Client: The target is an FCP1 homology domain-containing protein from the Patescibacteria group: MPKKILKVGFDLDGVILYNPARIVRPITSVIKRVLLHKKGLIFYYPKSHWEKTFWRILHLSSFITAPGLSDLVDLAKSGKIEAYIITARFDFLKNDFHSWIKKINGDKFLKGYYHNSKNEQPHIFKEKMIKKLNLDIYVEDNWDIVNYLEKKNFEDGNKQRKIVWIYNFFDRQIKYKDRFPILRSAIKMIRTNYLT

The starting nanobody is: DVQLVESGGGLVQPGGSLRLSCAASGRTSSIETMGWFRQAPGKEREFIGAILWIFGRTYYAVSEKGRFTISRDNSKNTLYLQMNSLRPEDTAVYYCAAGEGLVRGSGDGFYEYWGQGTLVTVSS

Folding the sequences together gives this model.
Amino acid sequence: MPKKILKVGFDLDGVILYNPARIVRPITSVIKRVLLHKKGLIFYYPKSHWEKTFWRILHLSSFITAPGLSDLVDLAKSGKIEAYIITARFDFLKNDFHSWIKKINGDKFLKGYYHNSKNEQPHIFKEKMIKKLNLDIYVEDNWDIVNYLEKKNFEDGNKQRKIVWIYNFFDRQIKYKDRFPILRSAIKMIRTNYLT
Amino acid sequence: DVQLVESGGGLVQPGGSLRLSCAASGRTSSIETMGWFRQAPGKEREFIGAILWIFGRTYYAVSEKGRFTISRDNSKNTLYLQMNSLRPEDTAVYYCAAGEGLVRGSGDGFYEYWGQGTLVTVSS
Repeated sequence: MPKKILKVGFDLDGVILYNPARIVRPITSVIKRVLLHKKGLIFYYPKSHWEKTFWRILHLSSFITAPGLSDLVDLAKSGKIEAYIITARFDFLKNDFHSWIKKINGDKFLKGYYHNSKNEQPHIFKEKMIKKLNLDIYVEDNWDIVNYLEKKNFEDGNKQRKIVWIYNFFDRQIKYKDRFPILRSAIKMIRTNYLT
Repeated sequence: DVQLVESGGGLVQPGGSLRLSCAASGRTSSIETMGWFRQAPGKEREFIGAILWIFGRTYYAVSEKGRFTISRDNSKNTLYLQMNSLRPEDTAVYYCAAGEGLVRGSGDGFYEYWGQGTLVTVSS
């Protein structure tokens, strides 16, 4: 019986924090696929002062912790999992990220947290952190990132690492085995399938 | 990227005290955790303790018996290790380490940046 503790990583926005930007993100993703015909996975980095101000305003809309955060905290404090938060928020949003970590008392239950200090492409940063931390499970709300990470797991021959998707109303039609509407459902799956 | 330079090592008699310093430079804004490790000859690197930089919260290895105190000077990006009641068993190379994540673990794999180390010798 292995004594290895399950390592679970969580995205911040759309997973730990409920926000109206979940609506905006699915809309922009649809626009990219239908109207712009983007062929590669490319995330825009705001370059001007006005663009950075817009990004700040967008992320300020994350006012509510997700249903199931208390379940996650209980699970982490019990020692049954090592919980990590990994945010691809660009470095200029670092103070807002730190404020949220303080608000949820992250220093008391998280094994670690990481922000995108080098302003890498979100999917590249998340792939790097998943491998670095040797995560068993990663929970993400952005379908483009989930799809990317599943492809990378297949290419690396990693059949055991699970990428969990928290879908929203506008994305719910996309078929995926490990998908859930809210954090609580994903935590319940982890408890049922990995911790019993 | 981030450079860490330890100082303050040297020879000290048993029962003595020593204060190590670690100055961080470069992209220090990426640092979330700083900590101290040591490695005695022929032994694995051992975690001593760390500070969660933004929170100011310190934590120590379970084996640490309260002789060592970690502190910081945030304005100088400097980490300190105050070592009291030193014993010959504390003889080791002491390393400063920094991580880009909040790390509550003792594993050296959680830390991306390392200093070159400073030797502490506890001997009569």

How does it sit?

Consultant: No experiment stands behind these structures or outcomes; all are predictions. In the binder's CDR1, E32 hydrogen-bonds to target H98, Y113 and H115. In CDR2, I54 and F55 rest against the helical patch around target K102, and R57 forms a salt bridge with target D107. In CDR3, L102 and R104 pair backbones with target Y113 and K111.

Client: Is E32->D + L102->V + V103->Y in the nanobody bad news for binding?

Consultant: Yes, very bad news in the prediction. The mutant has no reliable pose. Shorter aspartate may miss E32's partners, valine may disturb L102's backbone pairing, and tyrosine adds bulk where V103 only grazes the target. Any of these could be responsible.

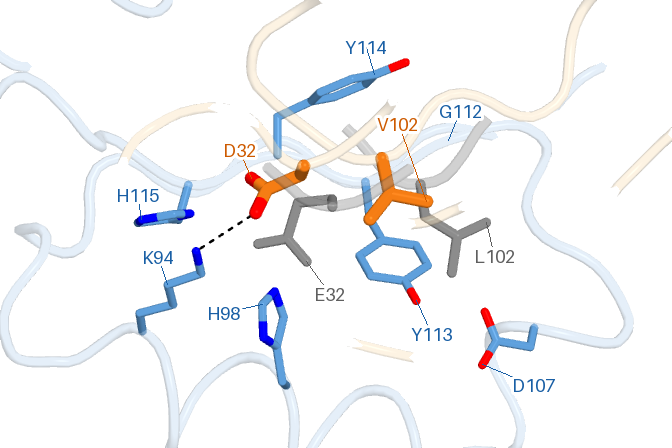
L102->V + E32->D near target H98, Y113 and H115, with old side chains gray, new ones orange and target residues blue. Here and below, any dashes link polar atoms that lie close in one sampled model; the discussion ignores those that don't recur across predictions.

Client: Estimate whether G101->F + E112->D improves, impairs or maintains binding.

Consultant: Likely impairs it severely, leaving no dependable placement. Binder G101 lies just against target Y113 and Y114, where a ring may not fit. Binder E112's salt bridge to target K132 would also have to form with a shorter acid.

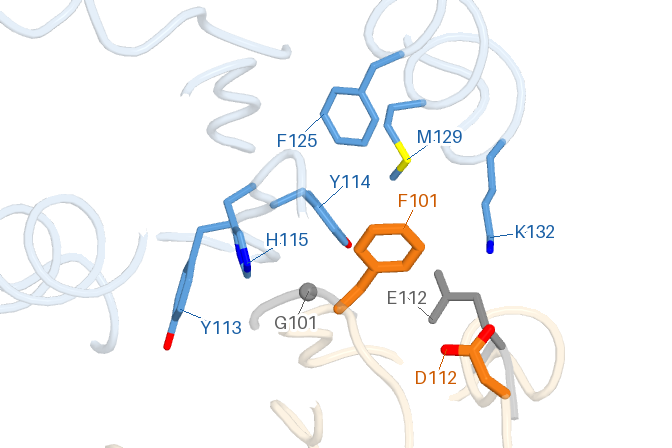
G101->F + E112->D near target Y113, Y114 and K132.

Client: Your verdict on G101->W + F110->I: a help, a hindrance or neither?

Consultant: A major predicted hindrance, with no settled pose. Tryptophan may crowd the glycine's site, while isoleucine removes the binder ring that leans on target L133.

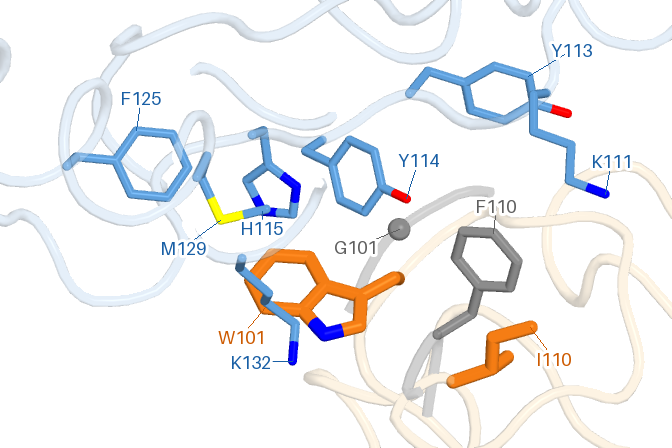
G101->W + F110->I near target Y113, Y114 and K132.

Client: Is G101->F + E112->Q bad news?

Consultant: Yes, predicted binding is far worse, and the placement is uncertain. Neutral glutamine cannot keep the salt bridge to target K132, but retaining an acid alongside this phenylalanine also fares badly, which casts suspicion on the ring.

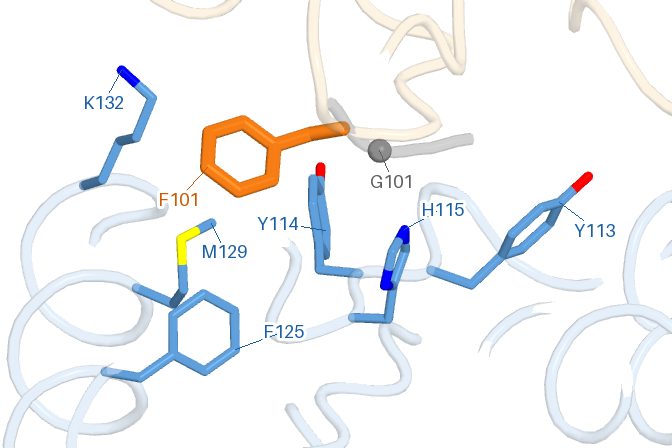
G101->F near target Y113, Y114 and M129.

Client: What is your estimate for S29->D + G101->I?

Consultant: It likely impairs binding severely, again without a trustworthy pose. Binder S29 bonds to target K94 through its backbone, which aspartate could also do. Losing G101 is the recurring feature, so I infer that space is tight there, though no mutant changes it alone.

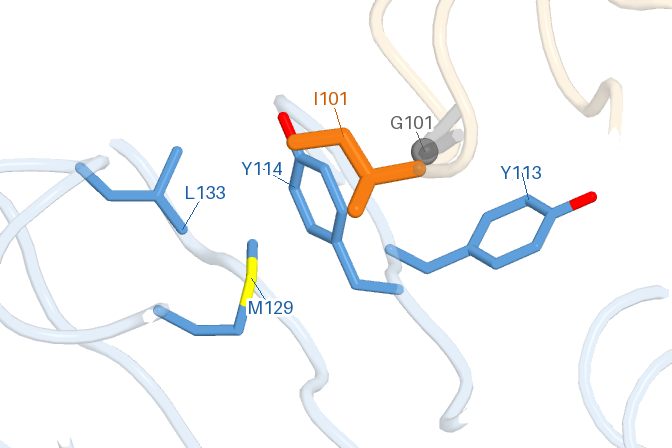
G101->I, laid onto the earlier design's pose, near target Y113 and Y114.

Client: Is I54->L + L102->Y a help, a hindrance or neither?

Consultant: A predicted help, and it replaces the starting design as the current lead. Binder L54 keeps contact with target H98 and K102 and adds I101. Binder Y102 preserves the backbone bond to target Y113 and extends its packing to G112. Binder L52 and V103 also settle against target Y113 and Y84, respectively, though binder E32 loses its bond to target H115. Closer packing plausibly explains the gain, but neither substitution can claim it alone.

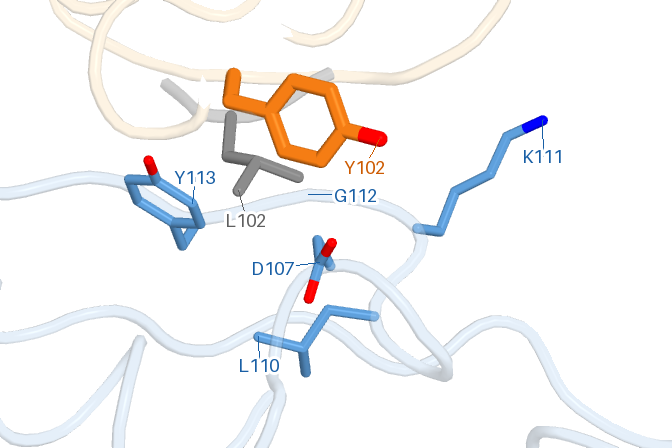
L102->Y near target G112 and Y113.

Client: Would R104->K be bad news?

Consultant: No, neither good nor bad, as modelled. Lysine loses arginine's hydrogen bond to the backbone of target D107, but lies along target K111 and keeps the backbone bonds there. Those may matter more than the side chain's tip. The current lead stays.

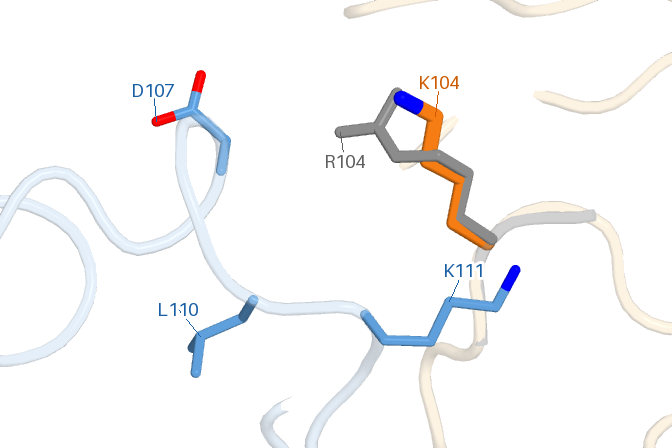
R104->K near target D107, L110 and K111.

Client: Does G105->D improve, impair or maintain binding?

Consultant: Likely maintains it. Neither residue makes lasting contact with the target. Binder R104 gains packing against target K111 without evident benefit, and the substitution is not kept.

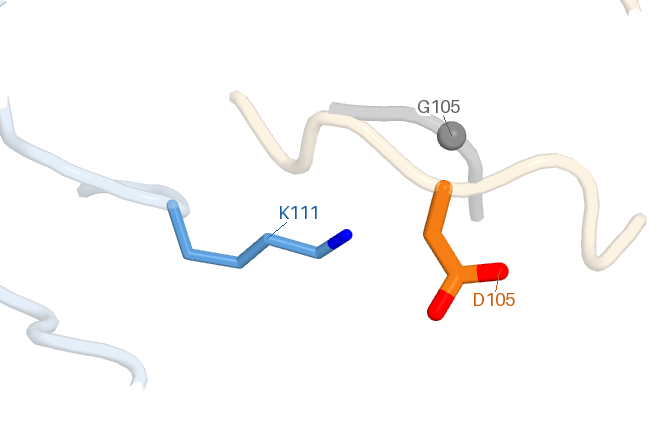
G105->D near target K111.

Client: Could you give me your verdict on L52->N?

Consultant: A help to predicted binding, making it the current lead. Leucine merely rests against target Y113, whereas asparagine hydrogen-bonds to it, even as binder E32 loses its hold on that residue. Tyrosine has a hydroxyl as well as a ring, so a small polar partner may suit this spot better.

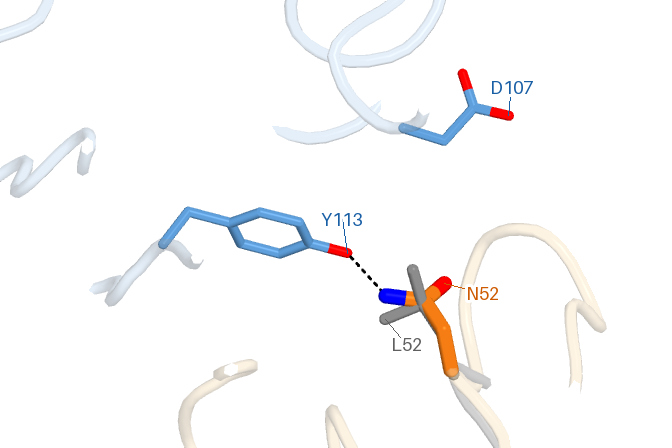
L52->N near target D107 and Y113.

Client: Is L54->F + F110->N bad news?

Consultant: No, predicted binding is about the same, so the current lead stands. Binder F54 keeps target H98 but loses I101 and K102, while binder N110 gives up the packing against target K132 and L133. The contacts don't explain why these losses cost so little.

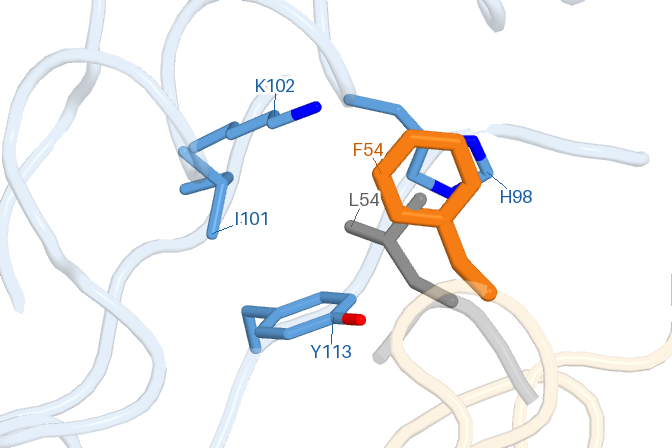
L54->F near target H98, I101 and K102.

Client: Estimate the effect of R104->K + D108->E.

Consultant: It likely improves binding, and both substitutions enter the current lead. Lysine keeps the backbone bonds to target K111, but loses arginine's packing there and its bond to target L110. Neither acid at binder position 108 touches the target steadily, yet the backbone of neighbouring G109 now bonds to target K132. The loop may settle differently, though the cause isn't isolated.

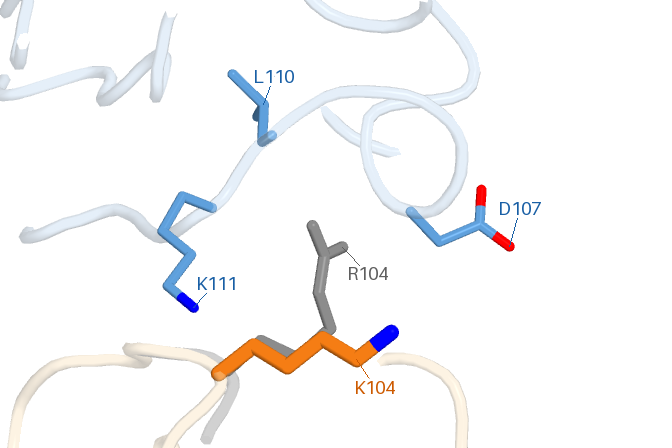
R104->K near target L110 and K111.

Client: Would Y102->W + K104->R help, hinder or do neither?

Consultant: Neither, really, in the prediction, so neither is kept. Tryptophan adds packing against target L110, and arginine reaches the backbone of target D107. The backbone pairing persists at both positions, suggesting that it counts for more than these extras.

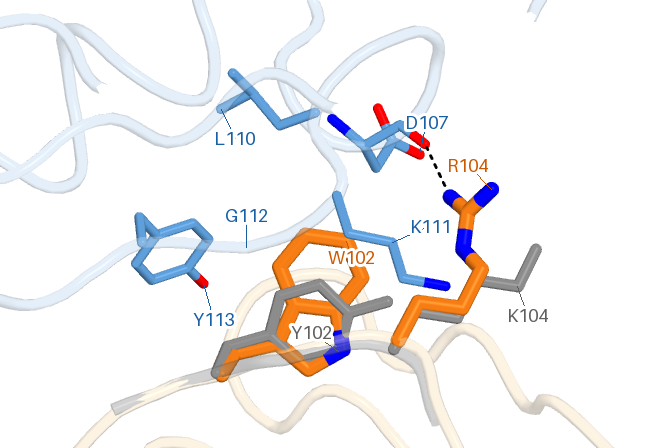
Y102->W + K104->R near target D107, L110 and Y113.

Client: Is V103->I bad news?

Consultant: Yes, binding is expected to weaken, and valine stays. Both side chains sit against target Y84 and Y114, so the contacts offer no clear cause. The extra carbon may fit less comfortably against those rings.

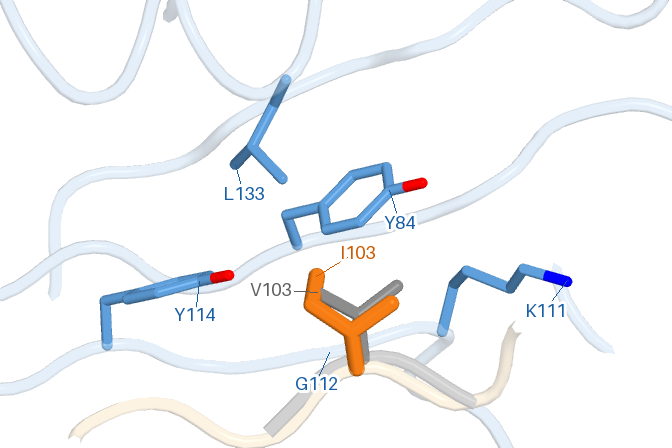
V103->I near target Y84 and Y114.

Client: Does G99->Q + S106->G + E112->D improve, impair or maintain binding?

Consultant: Likely improves it, and this becomes the current lead. Binder positions 99 and 106 have no stable target contact before or after, and D112 keeps the salt bridge to target K132. Binder E32 regains its bond and packing with target Y113, which binder L54 now touches too, while some contacts with target K102, S117 and K132 disappear. The loops may close better around target Y113, but the credit belongs to the combination.

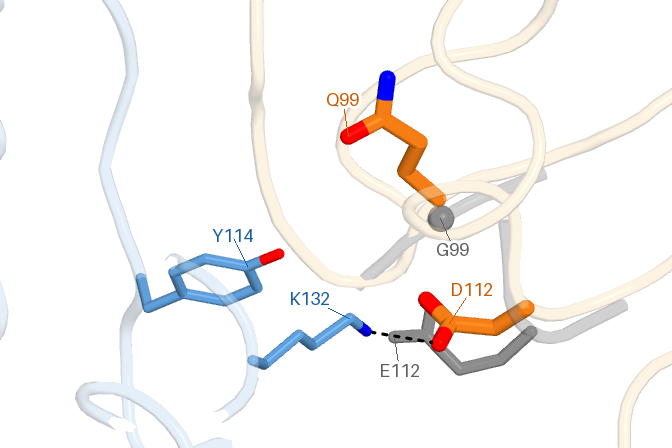
E112->D + G99->Q, shown with target Y114 and K132.

Client: Your verdict on L54->I + V103->I?

Consultant: A large predicted hindrance, so it is dropped. Binder I54 touches only target H98, losing I101, K102 and Y113. Binder I103 trades target Y84 for L133, which binder F110 no longer contacts. V103->I is already unfavourable alone, and the thinner packing at position 54 probably adds to the damage.

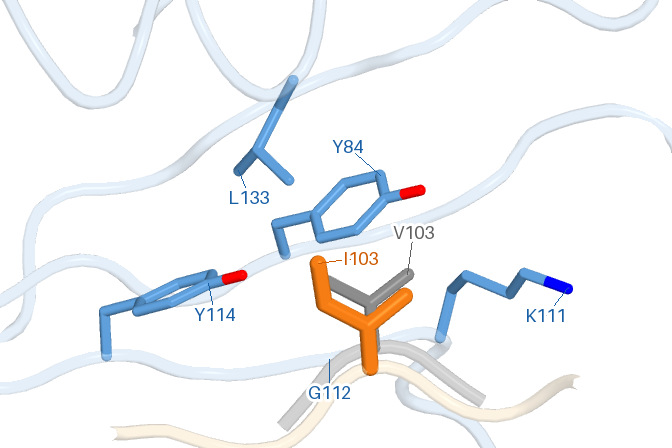
V103->I near target Y84, Y114 and L133.

Client: Is S29->G + G101->N + K104->D bad news?

Consultant: Yes, computed binding falls far below the current lead's. Binder G29 keeps the backbone bond to target K94, and N101 presses against target Y114, which glycine only brushes. Binder D104 still pairs backbones with target K111 but loses its other bond there. Binder R57 and V103 also lose their respective partners, target D107 and Y84. Crowding at position 101, or a new acid repelling target D107, could be responsible.

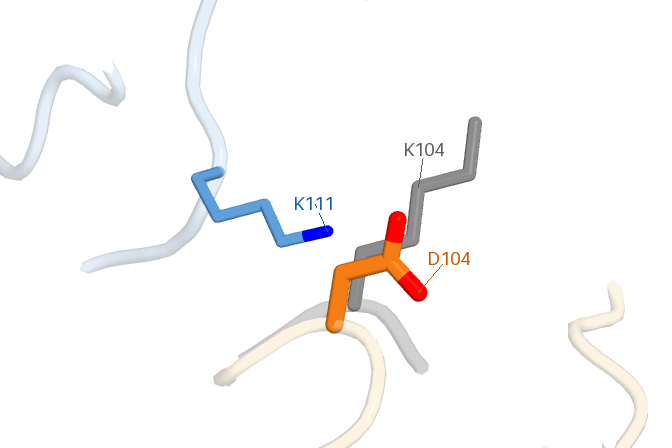
K104->D beside target K111.

Client: Estimate what E32->T + K104->Y + D112->W does to binding.

Consultant: Likely impairs it severely, so the current lead stays. Threonine bonds to target Y113 but no longer to H98. Tyrosine gives up the backbone bonds to target K111 and scarcely meets it. Tryptophan lies against target Y114, M129 and K132 at the cost of the salt bridge. Added bulk seems a poor trade for these polar contacts, though the individual effects can't be separated.

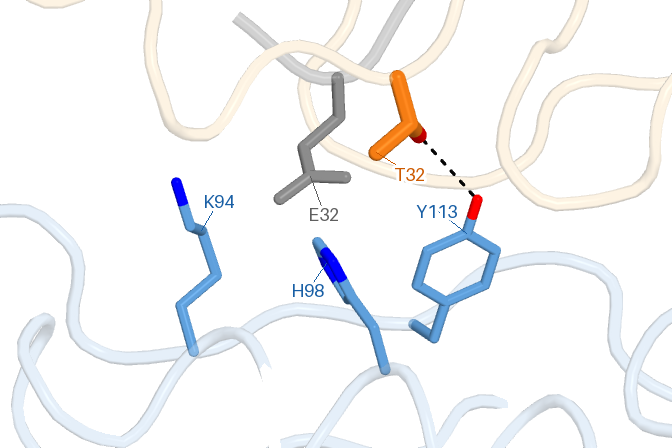
E32->T near target K94, H98 and Y113.

Client: Which design is best overall?

Consultant: This one, with predicted binding far better than the start: DVQLVESGGGLVQPGGSLRLSCAASGRTSSIETMGWFRQAPGKEREFIGAINWLFGRTYYAVSEKGRFTISRDNSKNTLYLQMNSLRPEDTAVYYCAAQEGYVKGGGEGFYDYWGQGTLVTVSS

It carries L52->N + I54->L + G99->Q + L102->Y + R104->K + S106->G + D108->E + E112->D, and its modelled interface is confident.

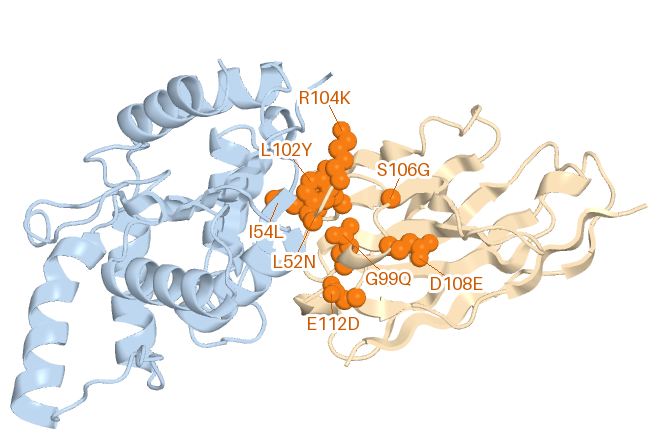
The final complex, with the target pale blue, the binder pale orange and side chains that differ from the start as orange spheres.

Client: What does this target want from a binder?

Consultant: The predictions favor surrounding target Y113, with hydrogen bonds from binder E32 and N52 and hydrophobic packing from L54 and F55, which also cover target I101. They favor CDR3 backbone pairing with target K111 and Y113, using an aromatic residue at binder position 102, compact valine at 103, and lysine or arginine at 104. Around that core, binder R57, E100 and D112 form salt bridges with target D107, K118 and K132, respectively. Binder positions 105 and 110 appear more forgiving.

They argue against isoleucine at binder position 103. On the less direct evidence of combined substitutions, they also discourage enlarging binder G101, shortening E32, restoring isoleucine at 54, putting aspartate or tyrosine at 104, and giving up the acid at 112.